Fitting a minibinder to a WYL domain-containing protein

A surface that mixes oily side chains with charges and exposed backbone poses a chemical problem: a binder must cover the nonpolar parts without stranding polar groups away from water. The target here, a WYL domain-containing protein from a Gammaproteobacteria bacterium, offers such a surface. The binder is a 72-residue helical minibinder that approaches it with its second and third helices. Every structure and binding outcome below is computed, and none comes from an experiment.

Target sequence: MDKSQCKEHARYMVTLRDEKGRLRPENFYVYRCYDDFMVVRFLDQDAFVHKLKYDDVVKVVKVTDVPLEKRYLLPEALLAKDNWKDKEVLHIYATSPGLGK

Starting binder sequence: GMPSERELEEIAEEKLREARRLGIPRDQFEFLFKVAVNFAAQRARKEPVTAESLRRELRAFLEDVAARIRAR

Predicted starting complex, target first:
């Protein structure tokens, strides 16, 4: 995948290469398209936002635009390019105790 | 460290009421709250996160998101 195929506020069904080089299906929502990476949320992971390199997306299977009223918004401060420059992927693993889902 | 589970529940209820007043849908708020707690947990690995600092951060998030909803 490359930047020209990246659309903000779209859902992607892809084949992804993980850290161990294994291929697996994934679905993600795109918040930002930067030059070498995207800021995404994996749809099977609750409330985790990731830096995802285009090179780790092996195949794009389907792209779906997300209507405005169905988008989950994030503050601009969290999406800013500078938050994502210094480290690979932020793996944010926390149980959200207050909302009971 | 993080605030206790009871403190997080109290903050969640308080901020849900604020989100309603700002016109933020419940599911949008639930997502924002989980994201905020997840980022706070990352910071808590380095320094304690207080209930007051989390409240302040959530208020800023709610105001930003509410403004973007209104701009639709």
């Amino acid at each position: 995948m490359d930047k020209s195929q990246c659309k903000e506020h779209a859902r992607y069904m892809v084949t992804l290469r993980d850290e161990k080089g294994r291929l697996r299906p994934e679905n993600f929502y795109v918040y930002r398209c930067y030059d070498d990476f995207m800021v995404v949320r994996f749809l099977d992971q609750d409330a985790f936002v990731h830096k995802l390199k285009y090179d780790d997306v092996v195949k794009v299977v389907k792209v779906t635009d997300v209507p405005l009223e169905k988008r989950y918004l994030l503050p601009e401060a969290l999406l800013a390019k500078d938050n994502w420059k210094d480290k690979e992927v932020l793996h944010i693993y926390a149980t959200s105790p207050g909302l009971g889902k | 460290g993080m605030p206790s589970e009871r403190e997080l529940e109290e903050i969640a209820e308080e901020k849900l009421r604020e989100a309603r007043r700002l016109g933020i849908p419940r599911d949008q708020f639930e997502f924002l709250f989980k994201v905020a707690v997840n980022f706070a947990a990352q910071r808590a690995r380095k320094e304690p996160v207080t209930a007051e600092s989390l409240r302040r951060e959530l208020r800023a998030f709610l105001e930003d998101v509410a403004a973007r909803i209104r701009a639709r």

Each design is made from the running best and compared with it. Mutated residues always belong to the binder, and the residues they contact belong to the target.

The first design combines F31Y and F39I in helix 2. F31 packs against the target's R41, Y72 and L74, and F39 against L78 and I92. Predicted binding is weaker, and no reliable pose emerges. An added hydroxyl or a shorter, branched side chain could disturb this packing, but the two effects cannot be separated.

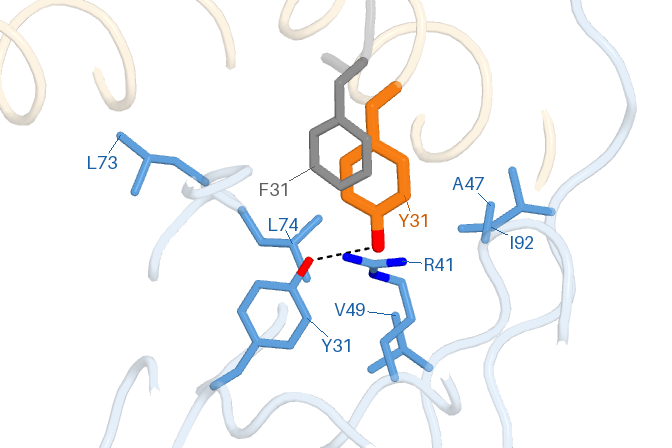
F31Y near the target's R41, L74 and I92, with the old side chain gray, the new one orange and target residues blue. In every panel, a dashed line is a polar contact in that particular model; the discussion ignores those that don't recur across predictions.

D64N removes a charge from helix 3, where the aspartate rests on the target's P75 and hydrogen-bonds to the backbone of E76. The design ranks lower, with an uncertain pose. Asparagine has much the same shape and can also form hydrogen bonds, so the contacts offer no clear explanation.

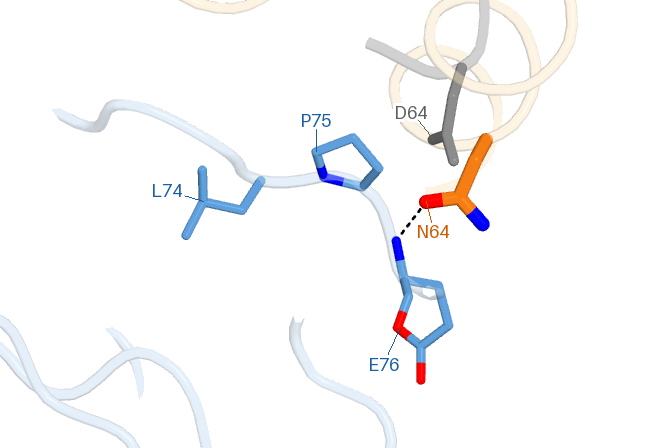
D64N beside the target's L74, P75 and E76.

R68Q replaces a helix 3 arginine that packs on the target's L73, hydrogen-bonds to the L74 backbone and forms a salt bridge with E76, while lying near the positive R32. The modelled interaction gets stronger. Glutamine keeps the backbone bond, and the binder's V65 gains contact with P75. Relief from charge repulsion plausibly outweighs the lost salt bridge and L73 packing. This design becomes the running best.

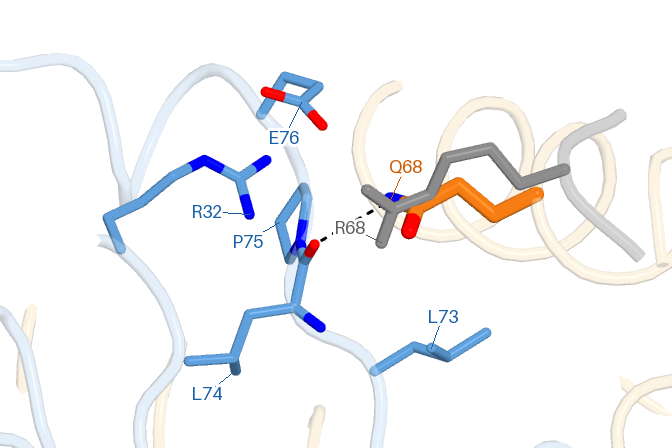
R68Q with the target's R32, L73, L74 and E76.

R26K, F33P and Q42K all fall in helix 2. In the running best, R26 and F33 have no steady target contact, while Q42 hydrogen-bonds to the backbone of V89. The combination is predicted to impair binding severely and yields no dependable pose. Proline may break the helix, although the loss of glutamine could also matter.

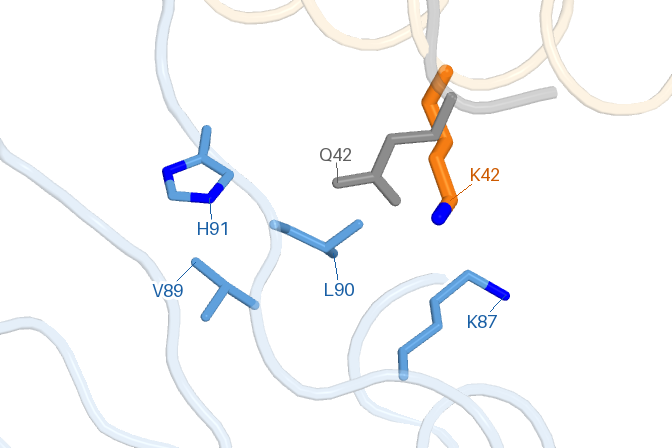
Q42K, laid onto the earlier pose, near the target's V89, L90 and H91.

Another helix 2 design carries R26M, V35A and A41V. Of the original residues, only V35 touches the target consistently, at L74 and I92. Predicted binding is much weaker, and the placement is unreliable. Alanine may leave a gap between those nonpolar side chains, but it is not tested alone.

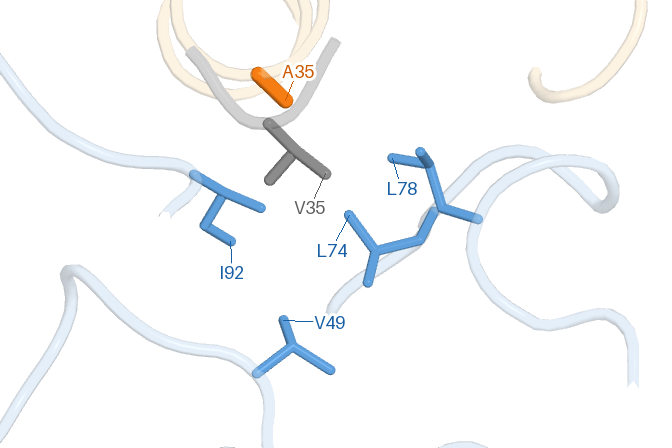
V35A among the target's L74, L78 and I92.

Q42F and Q68V replace the glutamines that hydrogen-bond to the target backbone at V89 and L74, respectively. This design ranks far lower and has no convincing pose. Neither new side chain can supply such a bond, which may leave backbone groups covered but unpaired.

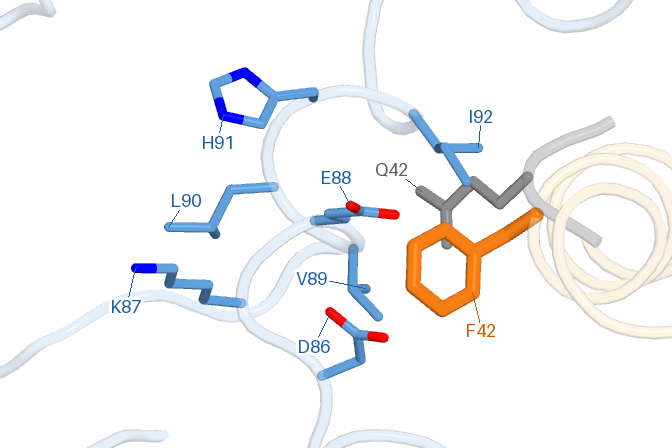
Q42F near the target's V89, L90 and H91.

Next come N38R, D64P and Q68K. N38, in helix 2, packs on the target's I92 and Y93, while D64 and Q68 bond to the backbone at E76 and L74. The binder is predicted to bind far more weakly, and its position is uncertain. Proline may distort helix 3, and lysine restores a positive charge where removing one helped, though any of the three could be responsible.

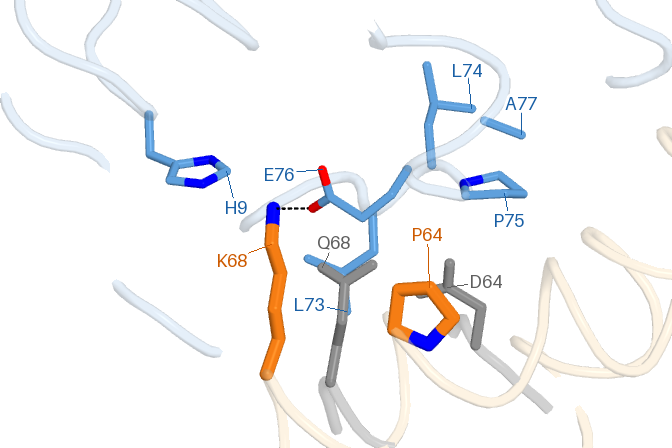
Q68K and D64P beside the target's L74, P75 and E76.

V35F, on its own, enlarges the valine that sits against the target's L74 and I92. The modelled interaction gets weaker, leaving no trustworthy pose. Phenylalanine is nonpolar too, so the likely difficulty is fitting a ring into a space suited to valine.

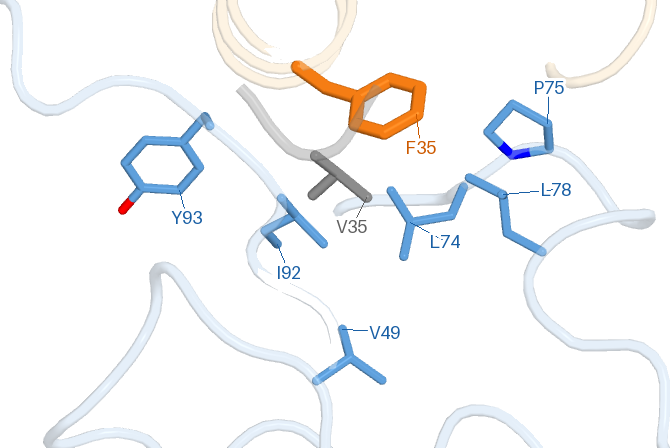
V35F among the target's L74, P75, L78 and I92.

Q28H, F31E and F61I span both contact helices. Q28 packs on the target's Y72 and L73 and bonds to the L73 backbone. F31 touches the target's Y31, R41, A47, Y72 and L74, and F61 covers P75 and L78. The design ranks far lower, without a settled pose. Burying glutamate in place of an aromatic ring is probably costly, though the other mutations also alter contact residues.

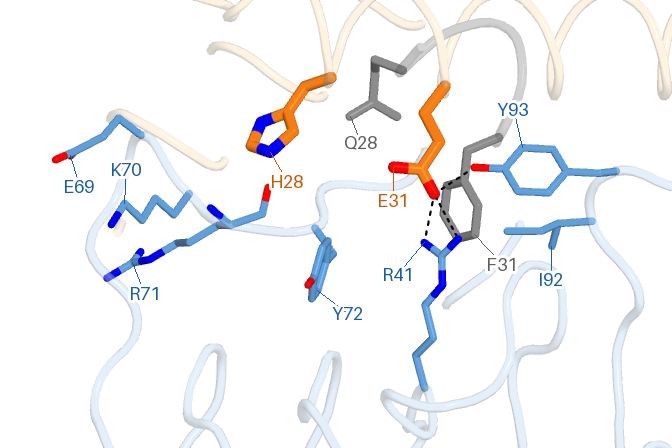
F31E and Q28H near the target's R41, Y72 and I92.

R6A, F39M and F61Y change one residue in each helix. R6 has no steady target contact, F39 now packs on the target's L78 and L90, and F61 on P75 and L78. Predicted binding is much stronger. The pose shifts: M39 lies against L90 and I92, Y61 stays on P75, and A6 still makes no steady contact. The binder's F31 and K34 reach Y93, and its N38 bonds to the I92 backbone, while D27 lets go of Y72 and L32 loses its packing on P75. Flexible methionine may help the binder settle against this stretch of the target, but no mutation can be credited alone. All three are carried forward.

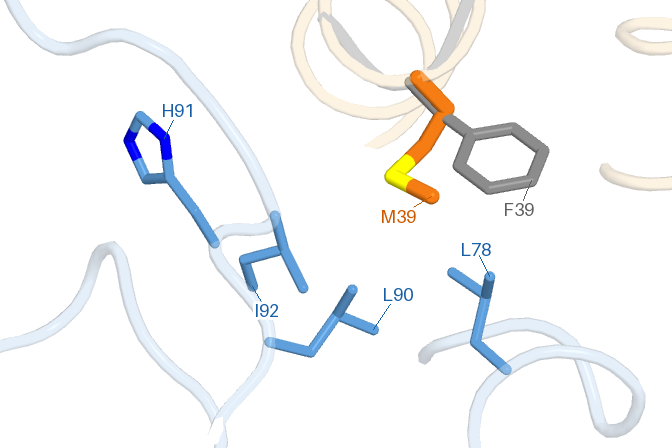
F39M near the target's L78, L90 and I92, with the old binder laid onto the new pose.

Y61T, D64M and V65Q rework helix 3. Y61 and D64 both touch the target's P75, D64 also packs on E76 and bonds to its backbone, and V65 rests on L73. The modelled interaction gets much weaker, and the pose becomes doubtful. Together the mutations remove a ring, a hydrogen-bonding group and a small nonpolar contact, which probably spoils the fit to this loop.

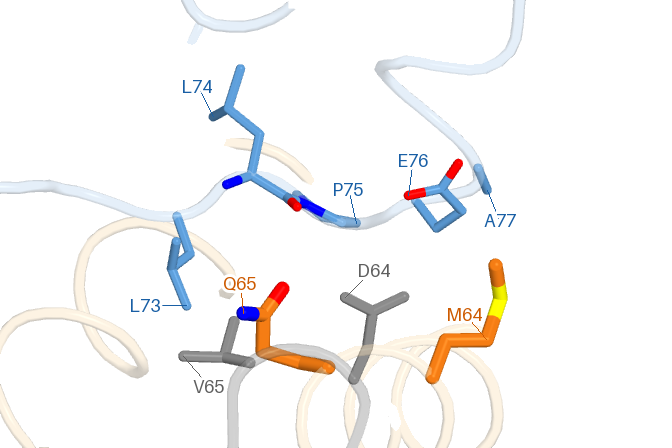
D64M and V65Q beside the target's L73, P75 and E76.

L32W puts a large ring in helix 2, where leucine only grazes the target's L73 and P75. It is predicted to impair binding. Tryptophan does pack on P75, but the pose moves. The binder's A12 and F29 reach L99 and its F31 reaches A47, while Q28 and F31 leave Y72 and Q28 loses its bond to the L73 backbone. The new packing apparently fails to repay those losses.

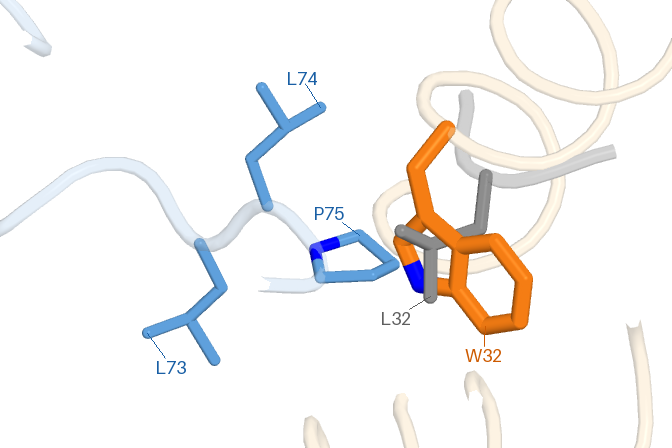
L32W near the target's L73, L74 and P75, with the old binder laid onto the new pose.

E10R and K15L alter helix 1 residues that have no steady contact with the target. The design ranks far lower. Neither replacement makes steady contact either, and the binder's N38 loses its bond to the I92 backbone. The contacts do not explain so large a drop, so an indirect effect on the binder's fold or charge is possible.

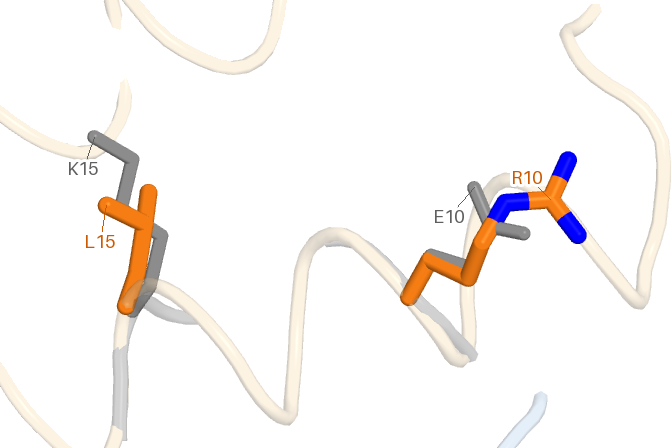
E10R and K15L, with the old binder laid onto the new pose and no target residue close enough to draw.

L54F is paired with D64N in helix 3. L54 has no steady target contact, whereas D64 packs on P75 and E76 and bonds to the E76 backbone. This design is predicted to bind more tightly and becomes the running best. N64 preserves the aspartate's contacts, and F54 makes no steady ones. The binder's L32 regains P75, although F31 loses R41 and N38 loses its bond to I92. Because D64N alone ranked lower earlier, the gain may come from F54 or from the way asparagine suits the altered binder.

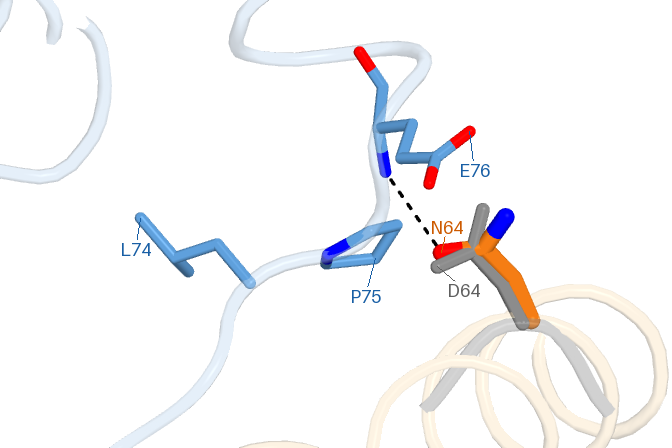
D64N with the target's L74, P75 and E76.

F31L, V37A and Y61R follow. F31 now packs on the target's Y72, L74, I92 and Y93, V37 only brushes L99, and Y61 rests on P75. Predicted binding is far weaker, with no credible pose. Losing both rings probably removes useful packing, although their separate contributions are unknown.

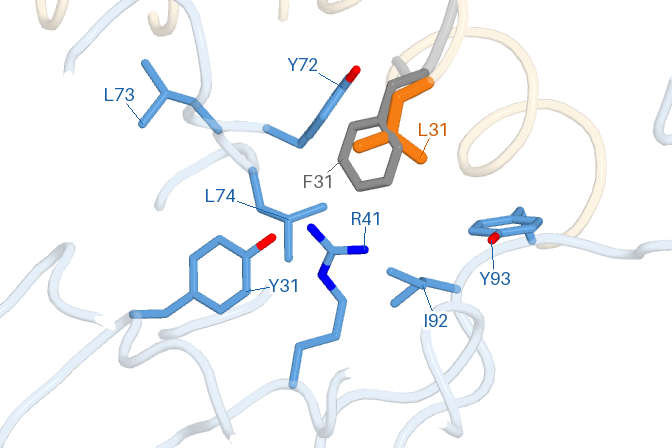
F31L, laid onto the earlier pose, among the target's Y72, L74, I92 and Y93.

V35I, N64M and R72E are made together. V35 touches the target's L74 and I92, N64 packs on P75 and E76 and bonds to the E76 backbone, and R72, at the binder's tail, lies near the like-charged R71. The binder is predicted to bind much more weakly and cannot be placed reliably. Any benefit from reversing the charge may be outweighed by crowding at position 35 or a lost hydrogen bond at 64.

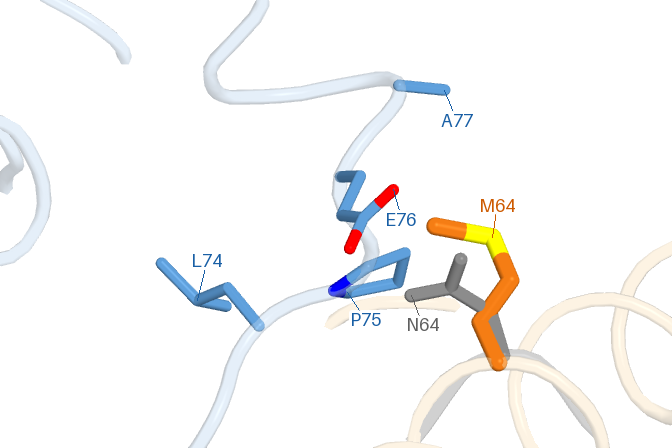
N64M, laid onto the earlier pose, beside the target's P75 and E76.

The best design overall carries R6A, F39M, L54F, F61Y, D64N and R68Q. It ranks far higher than the start, and its interface is predicted with confidence.

Final binder sequence: GMPSEAELEEIAEEKLREARRLGIPRDQFEFLFKVAVNMAAQRARKEPVTAESFRRELRAYLENVAAQIRAR

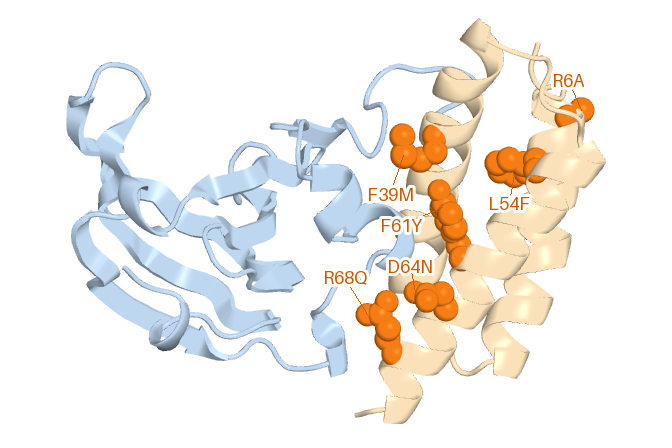
The final complex, with the target pale blue, the binder pale orange and side chains that differ from the start as orange spheres.

For this target, the predictions favor nonpolar packing bordered by hydrogen bonds to exposed backbone. On the binder, that means phenylalanine at 31 against the target's Y72, L74, I92 and Y93, and a compact valine at 35 against L74 and I92. Methionine at 39 meets L90, leucine at 32 and tyrosine at 61 cover P75, and V65 and I69 rest on L73. Neutral amides supply the bonds, with the binder's Q28, Q68 and N64 reaching the target backbone at L73, L74 and E76, and its N38 and Q42 reaching H91. The preference for asparagine at 64 depends on context.

Single mutations argue against large rings at binder positions 32 and 35 and against arginine at 68. Combined mutations suggest, less firmly, avoiding helix prolines, replacements for F31, nonpolar substitutes for the backbone-bonding residues, and the assumption that residues outside the interface can be changed freely.